# Side chains at the interface of a minibinder and a Streptomyces peptidase inhibitor

The starting design is a 65-residue minibinder that lays its first strand along a strand of the target, a peptidase inhibitor from Streptomyces, and rests its first helix on the neighboring surface.

Target sequence: MLKKIKRTAVALALATGTLAATVATAQAGELGARQGDYAGCKLGYVCMYQNEADWKAGQPSHRWYEYGAHNVNNQYGTKWVFNNQHSGAKARLCFGYNGANCTGLIINSYTVGVADITPINSIKLYQ

Starting design: QFWYQFPGITPEEATKHFRILQKYYKELKEAGYSKKEIAEKIQELIEEFAKQGYPVEMFEYDVNQ

Modelled complex:
């Protein structure tokens, strides 16, 4: 049998004999607590995944390492963009090519962004 | 459309939360809520996720200005 951990203050205030069952917290790996290869994306890279299944399977369609703008062509719909760069480095979605009009989502390191990138024509990696 | 980022969360949990957000968005849009009303309701759900330890950030972009 599986029991849940209850962490709400309401549960503490009302319980004088709550669940006595074994409670297991499944800790999936946290991106912010680790450095290293993750989700099929090597440390230092930004990776893009075509869909939910590819993200879960760690199978990126694009990967970038060098700082600067990287043009994307024929990318339509919702994509998953994982910034696995070293701490402090950012990935930004740009509406123009070559980093032009770079006013889109800023994805921090160890963070996955989910965005409809149909209007996006480049992704800029920078510090 | 809204753009999201999921700091410090596994692929499985990010996917789960995104699916919930997109389902709610679709339901609200079909119910006829304005984009502003939908954003407010989605933000309420995001705050609930944060209380459960699953922070999410939401962004809106209008390419036409």
């Amino acid at each position: 049998m599986l029991k849940k951990i209850k962490r709400t203050a309401v549960a503490l205030a009302l319980a004088t004999g709550t669940l006595a069952a074994t409670v297991a917290t499944a800790q999936a790996g946290e991106l912010g607590a680790r450095q290293g290869d993750y989700a099929g994306c090597k440390l230092g890279y930004v990776c893009m995944y075509q869909n939910e299944a590819d993200w879960k399977a760690g199978q990126p369609s694009h990967r970038w390492y060098e700082y600067g703008a990287h043009n994307v062509n024929n990318q339509y719909g919702t994509k998953w963009v994982f910034n696995n760069q070293h701490s402090g480095a950012k990935a930004r979605l740009c509406f123009g090519y070559n980093g032009a009009n770079c006013t889109g989502l800023i994805i921090n390191s160890y963070t996955v962004g989910v965005a409809d990138i149909t209007p996006i024509n480049s992704i800029k990696l920078y510090q | 459309q809204f753009w999201y980022q999921f700091p410090g969360i596994t692929p499985e949990e990010a996917t789960k939360h995104f699916r919930i957000l997109q389902k709610y968005y679709k339901e609200l849009k079909e119910a006829g809520y304005s984009k502003k009303e939908i954003a407010e309701k989605i933000q309420e759900l995001i705050e609930e996720f944060a209380k459960q330890g699953y922070p999410v950030e939401m962004f809106e972009y209008d390419v036409n200005q």

On the binder's first strand, Y4 and F6 pair through their backbones with target V114 and V112, while W3 lies among target L93, F95, G104, L105 and A115. The first helix meets target Y38, E52, W55, K56 and W80, and the second strand reaches target F95 and L105.

All structures here are computed, and each change in binding is a model's estimate for the interface, not a measurement. Each variant is made from and compared with the working design, the best so far.

## The first helix and the paired strand

With P11->A, in the first helix, predicted binding is essentially unchanged. Alanine keeps proline's contacts with target Y38 and W55 and its backbone hydrogen bond to W55, adding one to Y38. The proline ring appears dispensable, but the working design retains it.

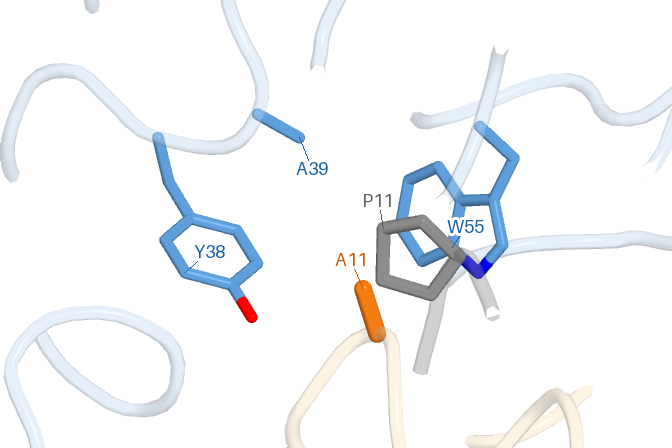
P11->A, with the old side chain in gray, the new one in orange and target Y38, A39 and W55 in blue. These views use one predicted model apiece and draw its polar contacts as dashes; the text follows the consensus of the predictions, so the two can differ.

Q5->N, in the first strand, is predicted to be helpful. Both amides hydrogen-bond to the backbone of target I106 and touch target T111, but the binder shifts and asparagine also meets target L105. The shorter side chain may let the strand sit more snugly without giving up the bond. N5 is carried forward.

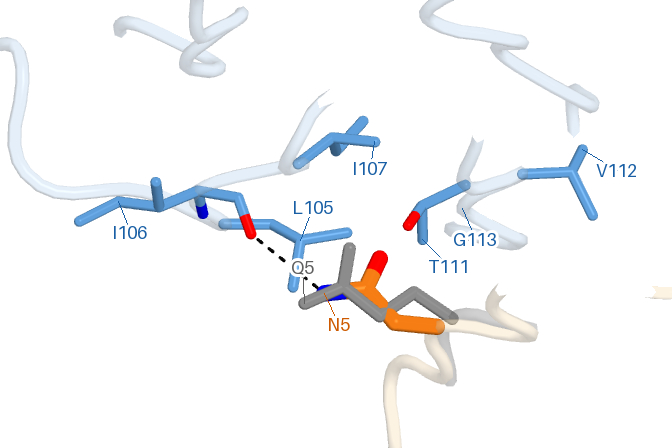
Q5->N near target L105, I106, I107, T111, V112 and G113, with the old binder laid onto the new pose.

N5->T + Q52->Y ranks lower. Threonine still lies against target L105 and T111 but lacks the hydrogen bond to I106. Binder position 52, in the second helix, has no lasting target contact with either residue, so the missing bond is the likelier cause, though it is not tested alone.

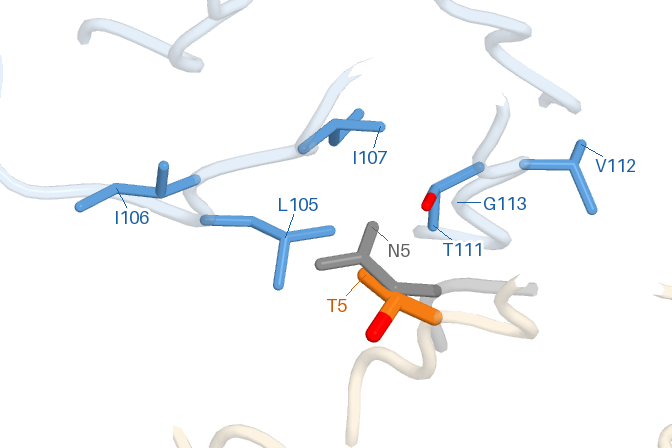
N5->T beside target L105, I106, I107, T111, V112 and G113.

Predicted binding is much weaker with N5->M + Y33->F. Methionine touches target I107 and T111, leaving L105, and its side chain cannot donate a hydrogen bond to the I106 backbone. Binder loop position 33 makes no steady contact before or after. The binder also moves, and its W3 loses target F95, suggesting a disturbance that spreads along the strand.

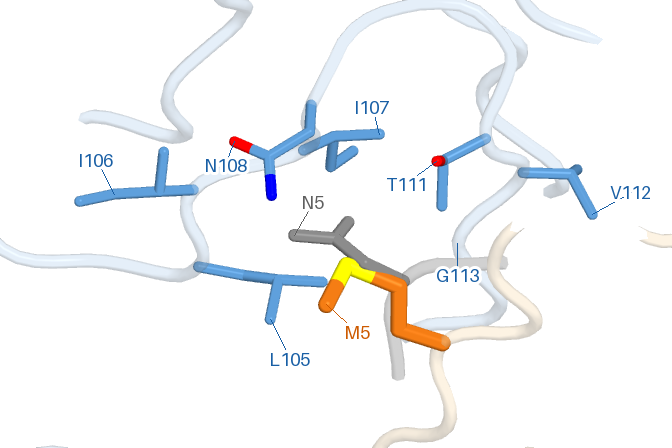
N5->M among target L105, I106, I107, N108, T111, V112 and G113.

## The connecting loop and its flanking strand and helix

I9->M, in the loop after the first strand, makes the modelled interaction much stronger. Either residue only grazes target Y38, so the local contacts do not explain the gain. The binder settles differently, bringing its W3 against target L93; perhaps an unbranched side chain gives the loop more freedom. M9 joins the working design.

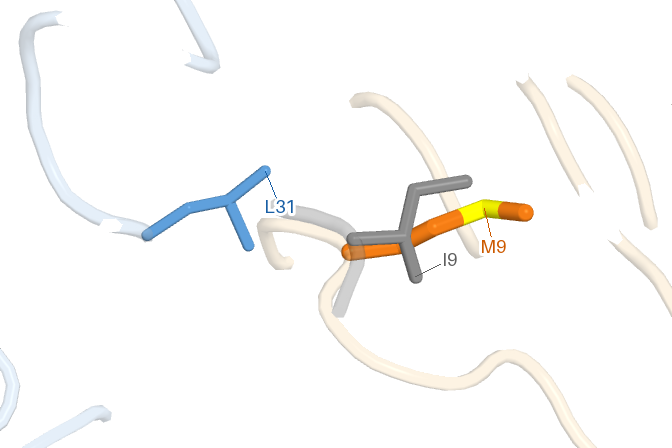
I9->M and target L31, with the old binder superimposed on the new pose.

Y4->R + N5->S ranks far lower. Beforehand, binder Y4 pairs with target V114 and N5 bonds to target I106. The variant cannot be placed reliably, so its contacts are unknown. Serine may be too short for asparagine's role, or arginine may unsettle the strand.

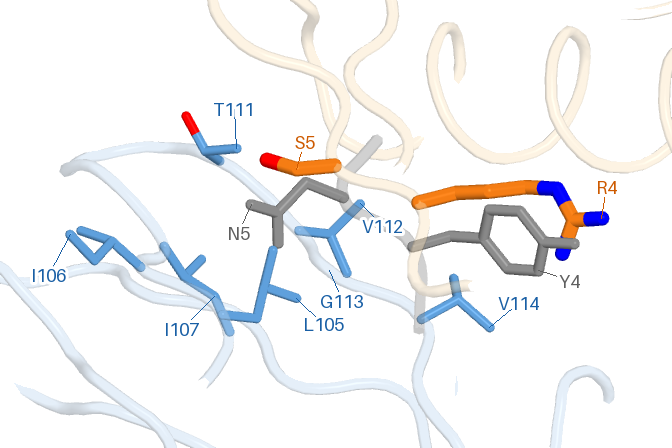
Y4->R + N5->S with target L105, I106, I107, T111, V112, G113 and V114.

F18->I, in the first helix, is predicted to be very harmful. Isoleucine still meets target W80 and V114, but the binder shifts. Its helix gains contacts while its strand loses the hydrogen bonds from W3 to target D116 and from F6 to target V112. The broad aromatic ring may hold a spacing that lets helix and strand engage together.

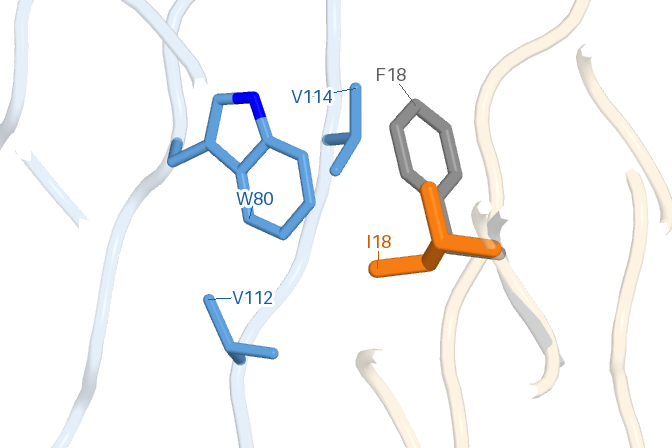
F18->I near target W80, V112 and V114, with the old binder laid onto the new pose.

E12->Q + E13->K reduces predicted binding. Both sites lie in the first helix, at the margin of the interface: Q12 brushes target K56, where E12 has no steady contact, and K13 loses a faint touch on target A26. Binder W3 also loses its bond to target D116. A more positive helix may be less welcome near the target's lysine.

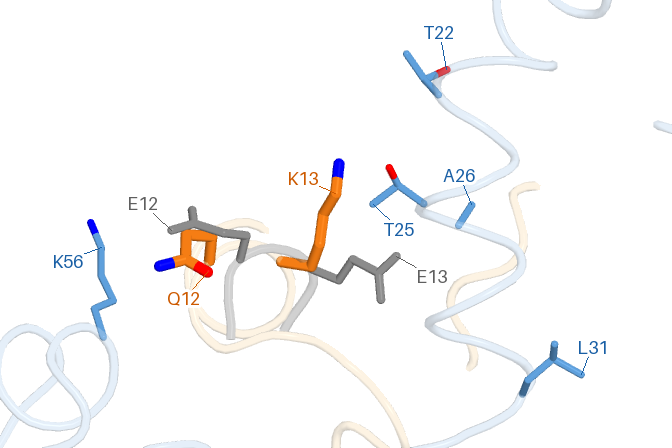
E12->Q + E13->K with target T22, T25, A26, L31 and K56.

Predicted binding improves with T15->A + F59->K. In the helix, alanine keeps target E52 but releases target K56, which binder E12 now meets. In the second strand, lysine lies against target G104 and L105 as phenylalanine does, plausibly through its hydrocarbon stem. A smaller residue at 15 may let the opposite charges of E12 and K56 approach, but neither substitution can be credited alone. Both are carried forward.

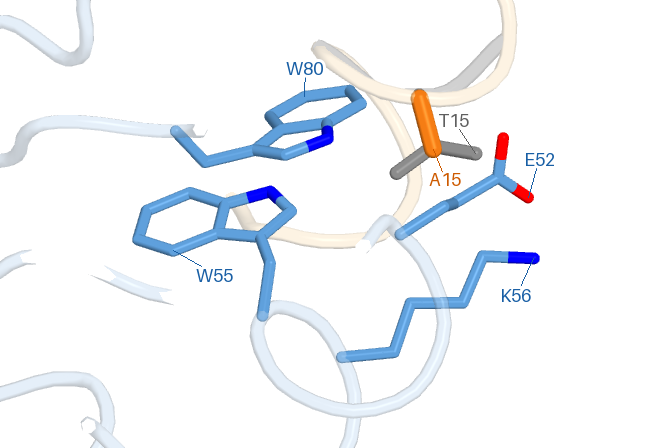
T15->A beside target E52, W55, K56 and W80.

With N5->D + F18->A, the modelled interaction gets much weaker. Aspartate resembles asparagine in shape but lacks its hydrogen bond donor, and it loses target I106 and T111, keeping L105. Alanine retains target W80 but no longer reaches T78 or V114. Binder F6 loses its pairing with target V112, as it does under F18->I, though either substitution could contribute here.

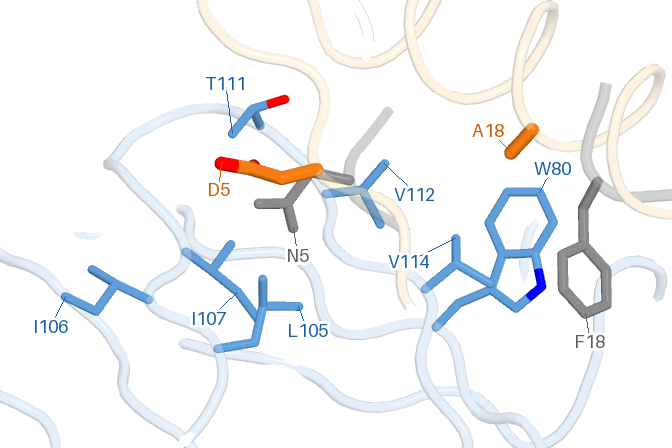
N5->D + F18->A with target W80, L105, I106, I107, T111, V112 and V114.

M9->K, in the loop, sharply reduces predicted binding. Lysine, like methionine, only skims target Y38 and W55, and the shifted helix even gains contacts, so the contacts offer no explanation. Since both side chains are long and unbranched, the positive charge is a reasonable suspect.

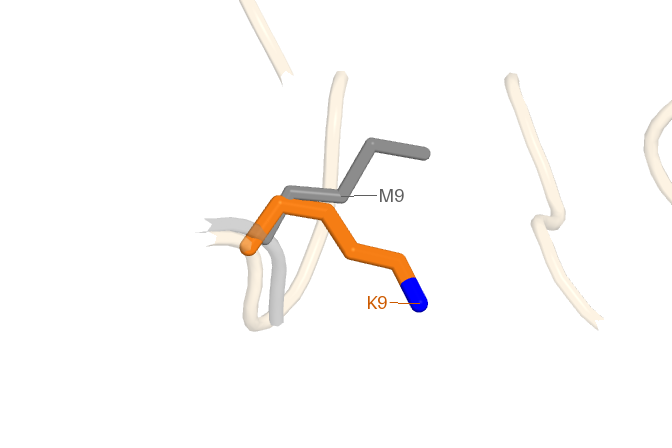
M9->K with the old binder laid onto the new pose and no target residue close enough to draw.

## The edges of the interface

K59->S, in the second strand, is predicted to be harmless. Serine loses target G104 and scarcely reaches L105, which suggests that lysine's contacts there contribute little. With nothing gained, the working design keeps K59.

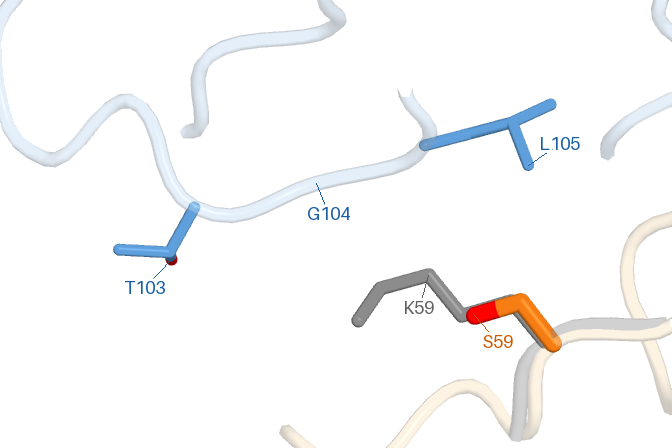
K59->S beside target T103, G104 and L105.

M9->Q + Y24->R ranks about level with the working design and is not adopted. Glutamine keeps only a glancing contact with target W55, and binder helix position 24 has no steady partner on the target either way. Glutamine is polar but, like methionine, unbranched and uncharged. Those features may be what sets both apart from isoleucine and lysine in this loop.

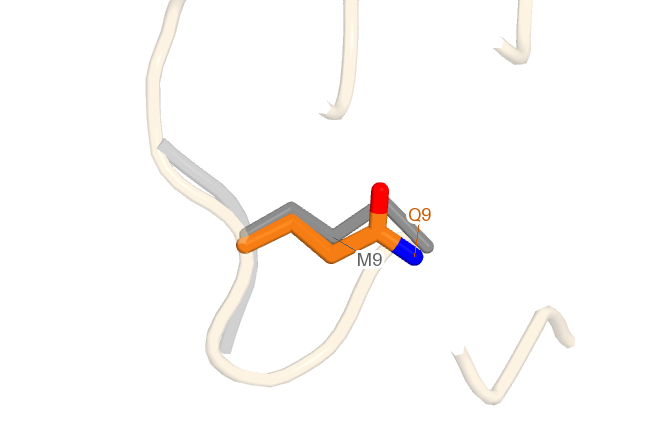
M9->Q, with no target residue near enough to be shown.

P7->T, in the first strand, leaves predicted binding about the same. Proline rests against target T111, whereas threonine hydrogen-bonds to it through a more polar contact. One interaction seems to stand in for the other, and P7 stays.

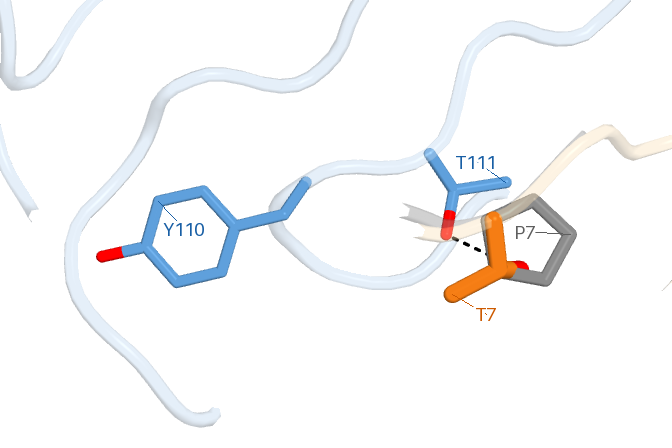
P7->T near target Y110 and T111, with the old binder superimposed on the new pose.

## Along the strands and the helix face

F6->G + K59->M is predicted to be very harmful. In the working design, F6 pairs with target V112 and covers V112 and V114, while K59 meets target G104 and L105. The variant has no dependable placement to compare. Glycine removes the ring and makes a strand more flexible, so it is the likelier cause, especially as position 59 tolerates serine.

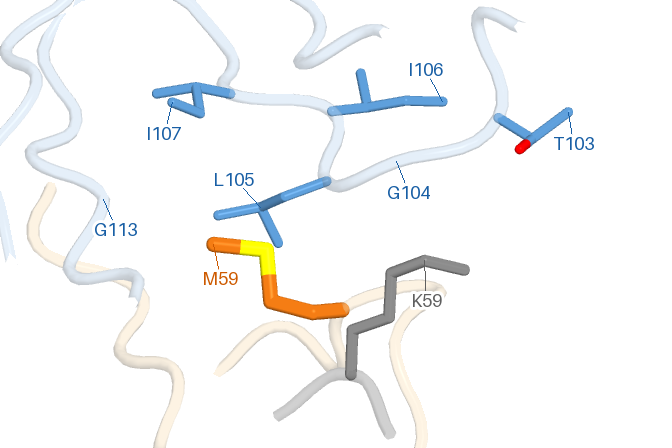
K59->M near target T103, G104, L105, I106, I107 and G113, with the variant laid onto the earlier design's pose.

Predicted binding is far weaker for W3->Y + N5->L. Tryptophan spans target F95, G104, L105, A115 and I120 and bonds to the D116 backbone. The smaller tyrosine touches only L105, A115 and D116, without that bond. Leucine adds contact with target I107 but cannot bond to I106. Both sites thus lose a link to the target backbone, and their shares of the loss cannot be separated.

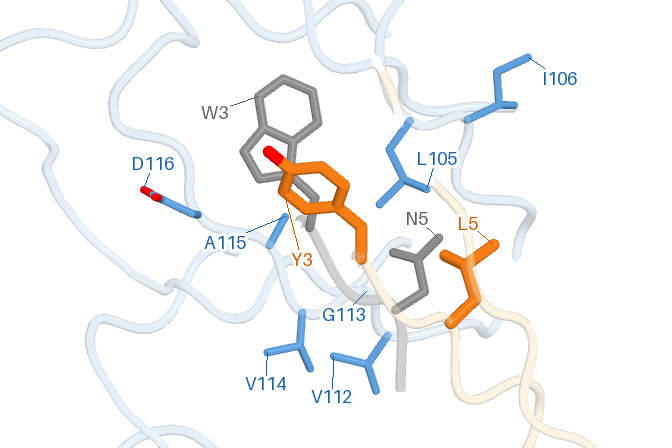
W3->Y + N5->L among target L105, I106, V112, G113, V114, A115 and D116.

The modelled interaction gets weaker with A15->G + Y61->H. Where alanine sits against target E52, glycine merely brushes E52 and W80, and binder E12 loses target K56. In the second strand, histidine keeps a faint touch on target D116 but drops tyrosine's light contacts with F95 and P119. Glycine may loosen the helix, although histidine could also contribute.

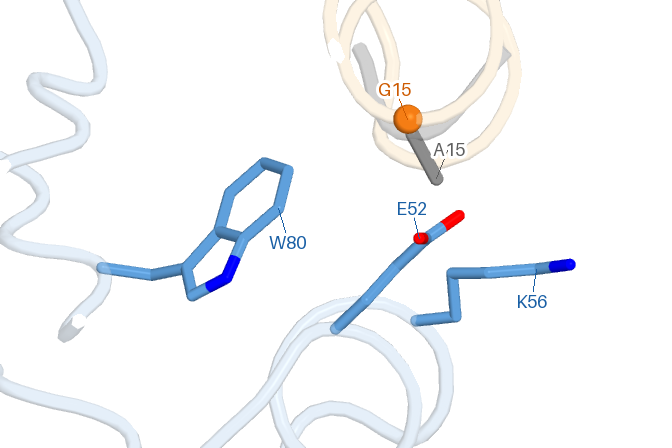
A15->G beside target E52, K56 and W80.

P7->T + I20->E leaves predicted binding essentially unchanged. Threonine both touches and hydrogen-bonds to target T111, and E20 in the first helix reaches target L12, where isoleucine has no steady contact. Target K56 trades binder E12 for A15. The new contacts bring no clear net benefit, and neither substitution is kept.

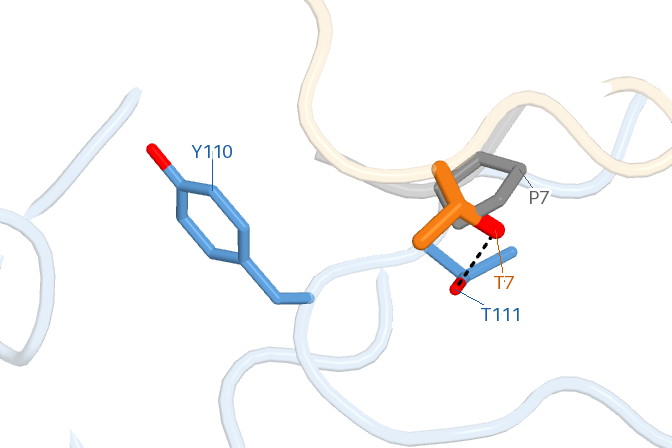
P7->T beside target Y110 and T111, with the old binder laid onto the new pose.

## The whole interface

The best design overall carries Q5->N + I9->M + T15->A + F59->K. It ranks far higher than the start, and its interface is predicted with confidence.

Final design: QFWYNFPGMTPEEAAKHFRILQKYYKELKEAGYSKKEIAEKIQELIEEFAKQGYPVEMKEYDVNQ

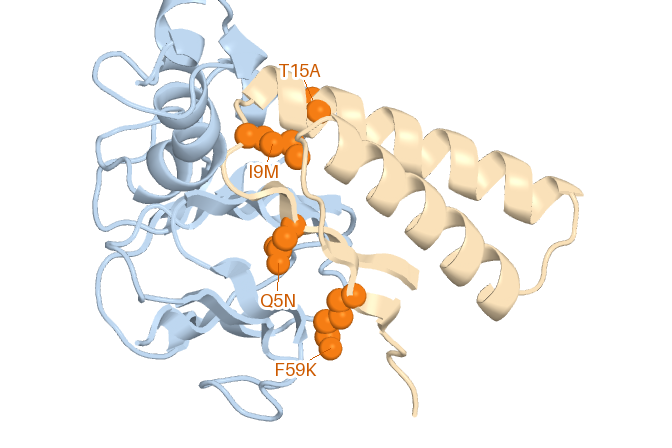
The final complex, with the target in pale blue, the binder in pale orange and the side chains that differ from the start as orange spheres.

The predictions favor a binder whose backbone pairs with target V114, V112 and Y110, here through Y4, F6 and G8. Along that stretch, they favor tryptophan at 3, covering the hydrophobic patch around target F95 and L105 while bonding to D116, and asparagine at 5, a short amide that reaches the target I106 backbone. Phenylalanine at 6 covers the target's valines. The evidence for W3 and F6 comes from their contacts and from paired substitutions.

Beyond the strand, the predictions favor an unbranched, uncharged residue such as methionine at binder position 9, and phenylalanine at 18 against target T78, W80 and V114. Alanine appears to suit position 15, with binder E12 and R19 forming salt bridges to target K56 and E52, respectively. Binder positions 7, 11 and 59 allow some variation.

The predictions argue against lysine or isoleucine at 9 and smaller aliphatic residues at 18. Less directly, they disfavor losing the amide at 5, placing glycine at 6 or 15, and removing the acidic pair at 12 and 13.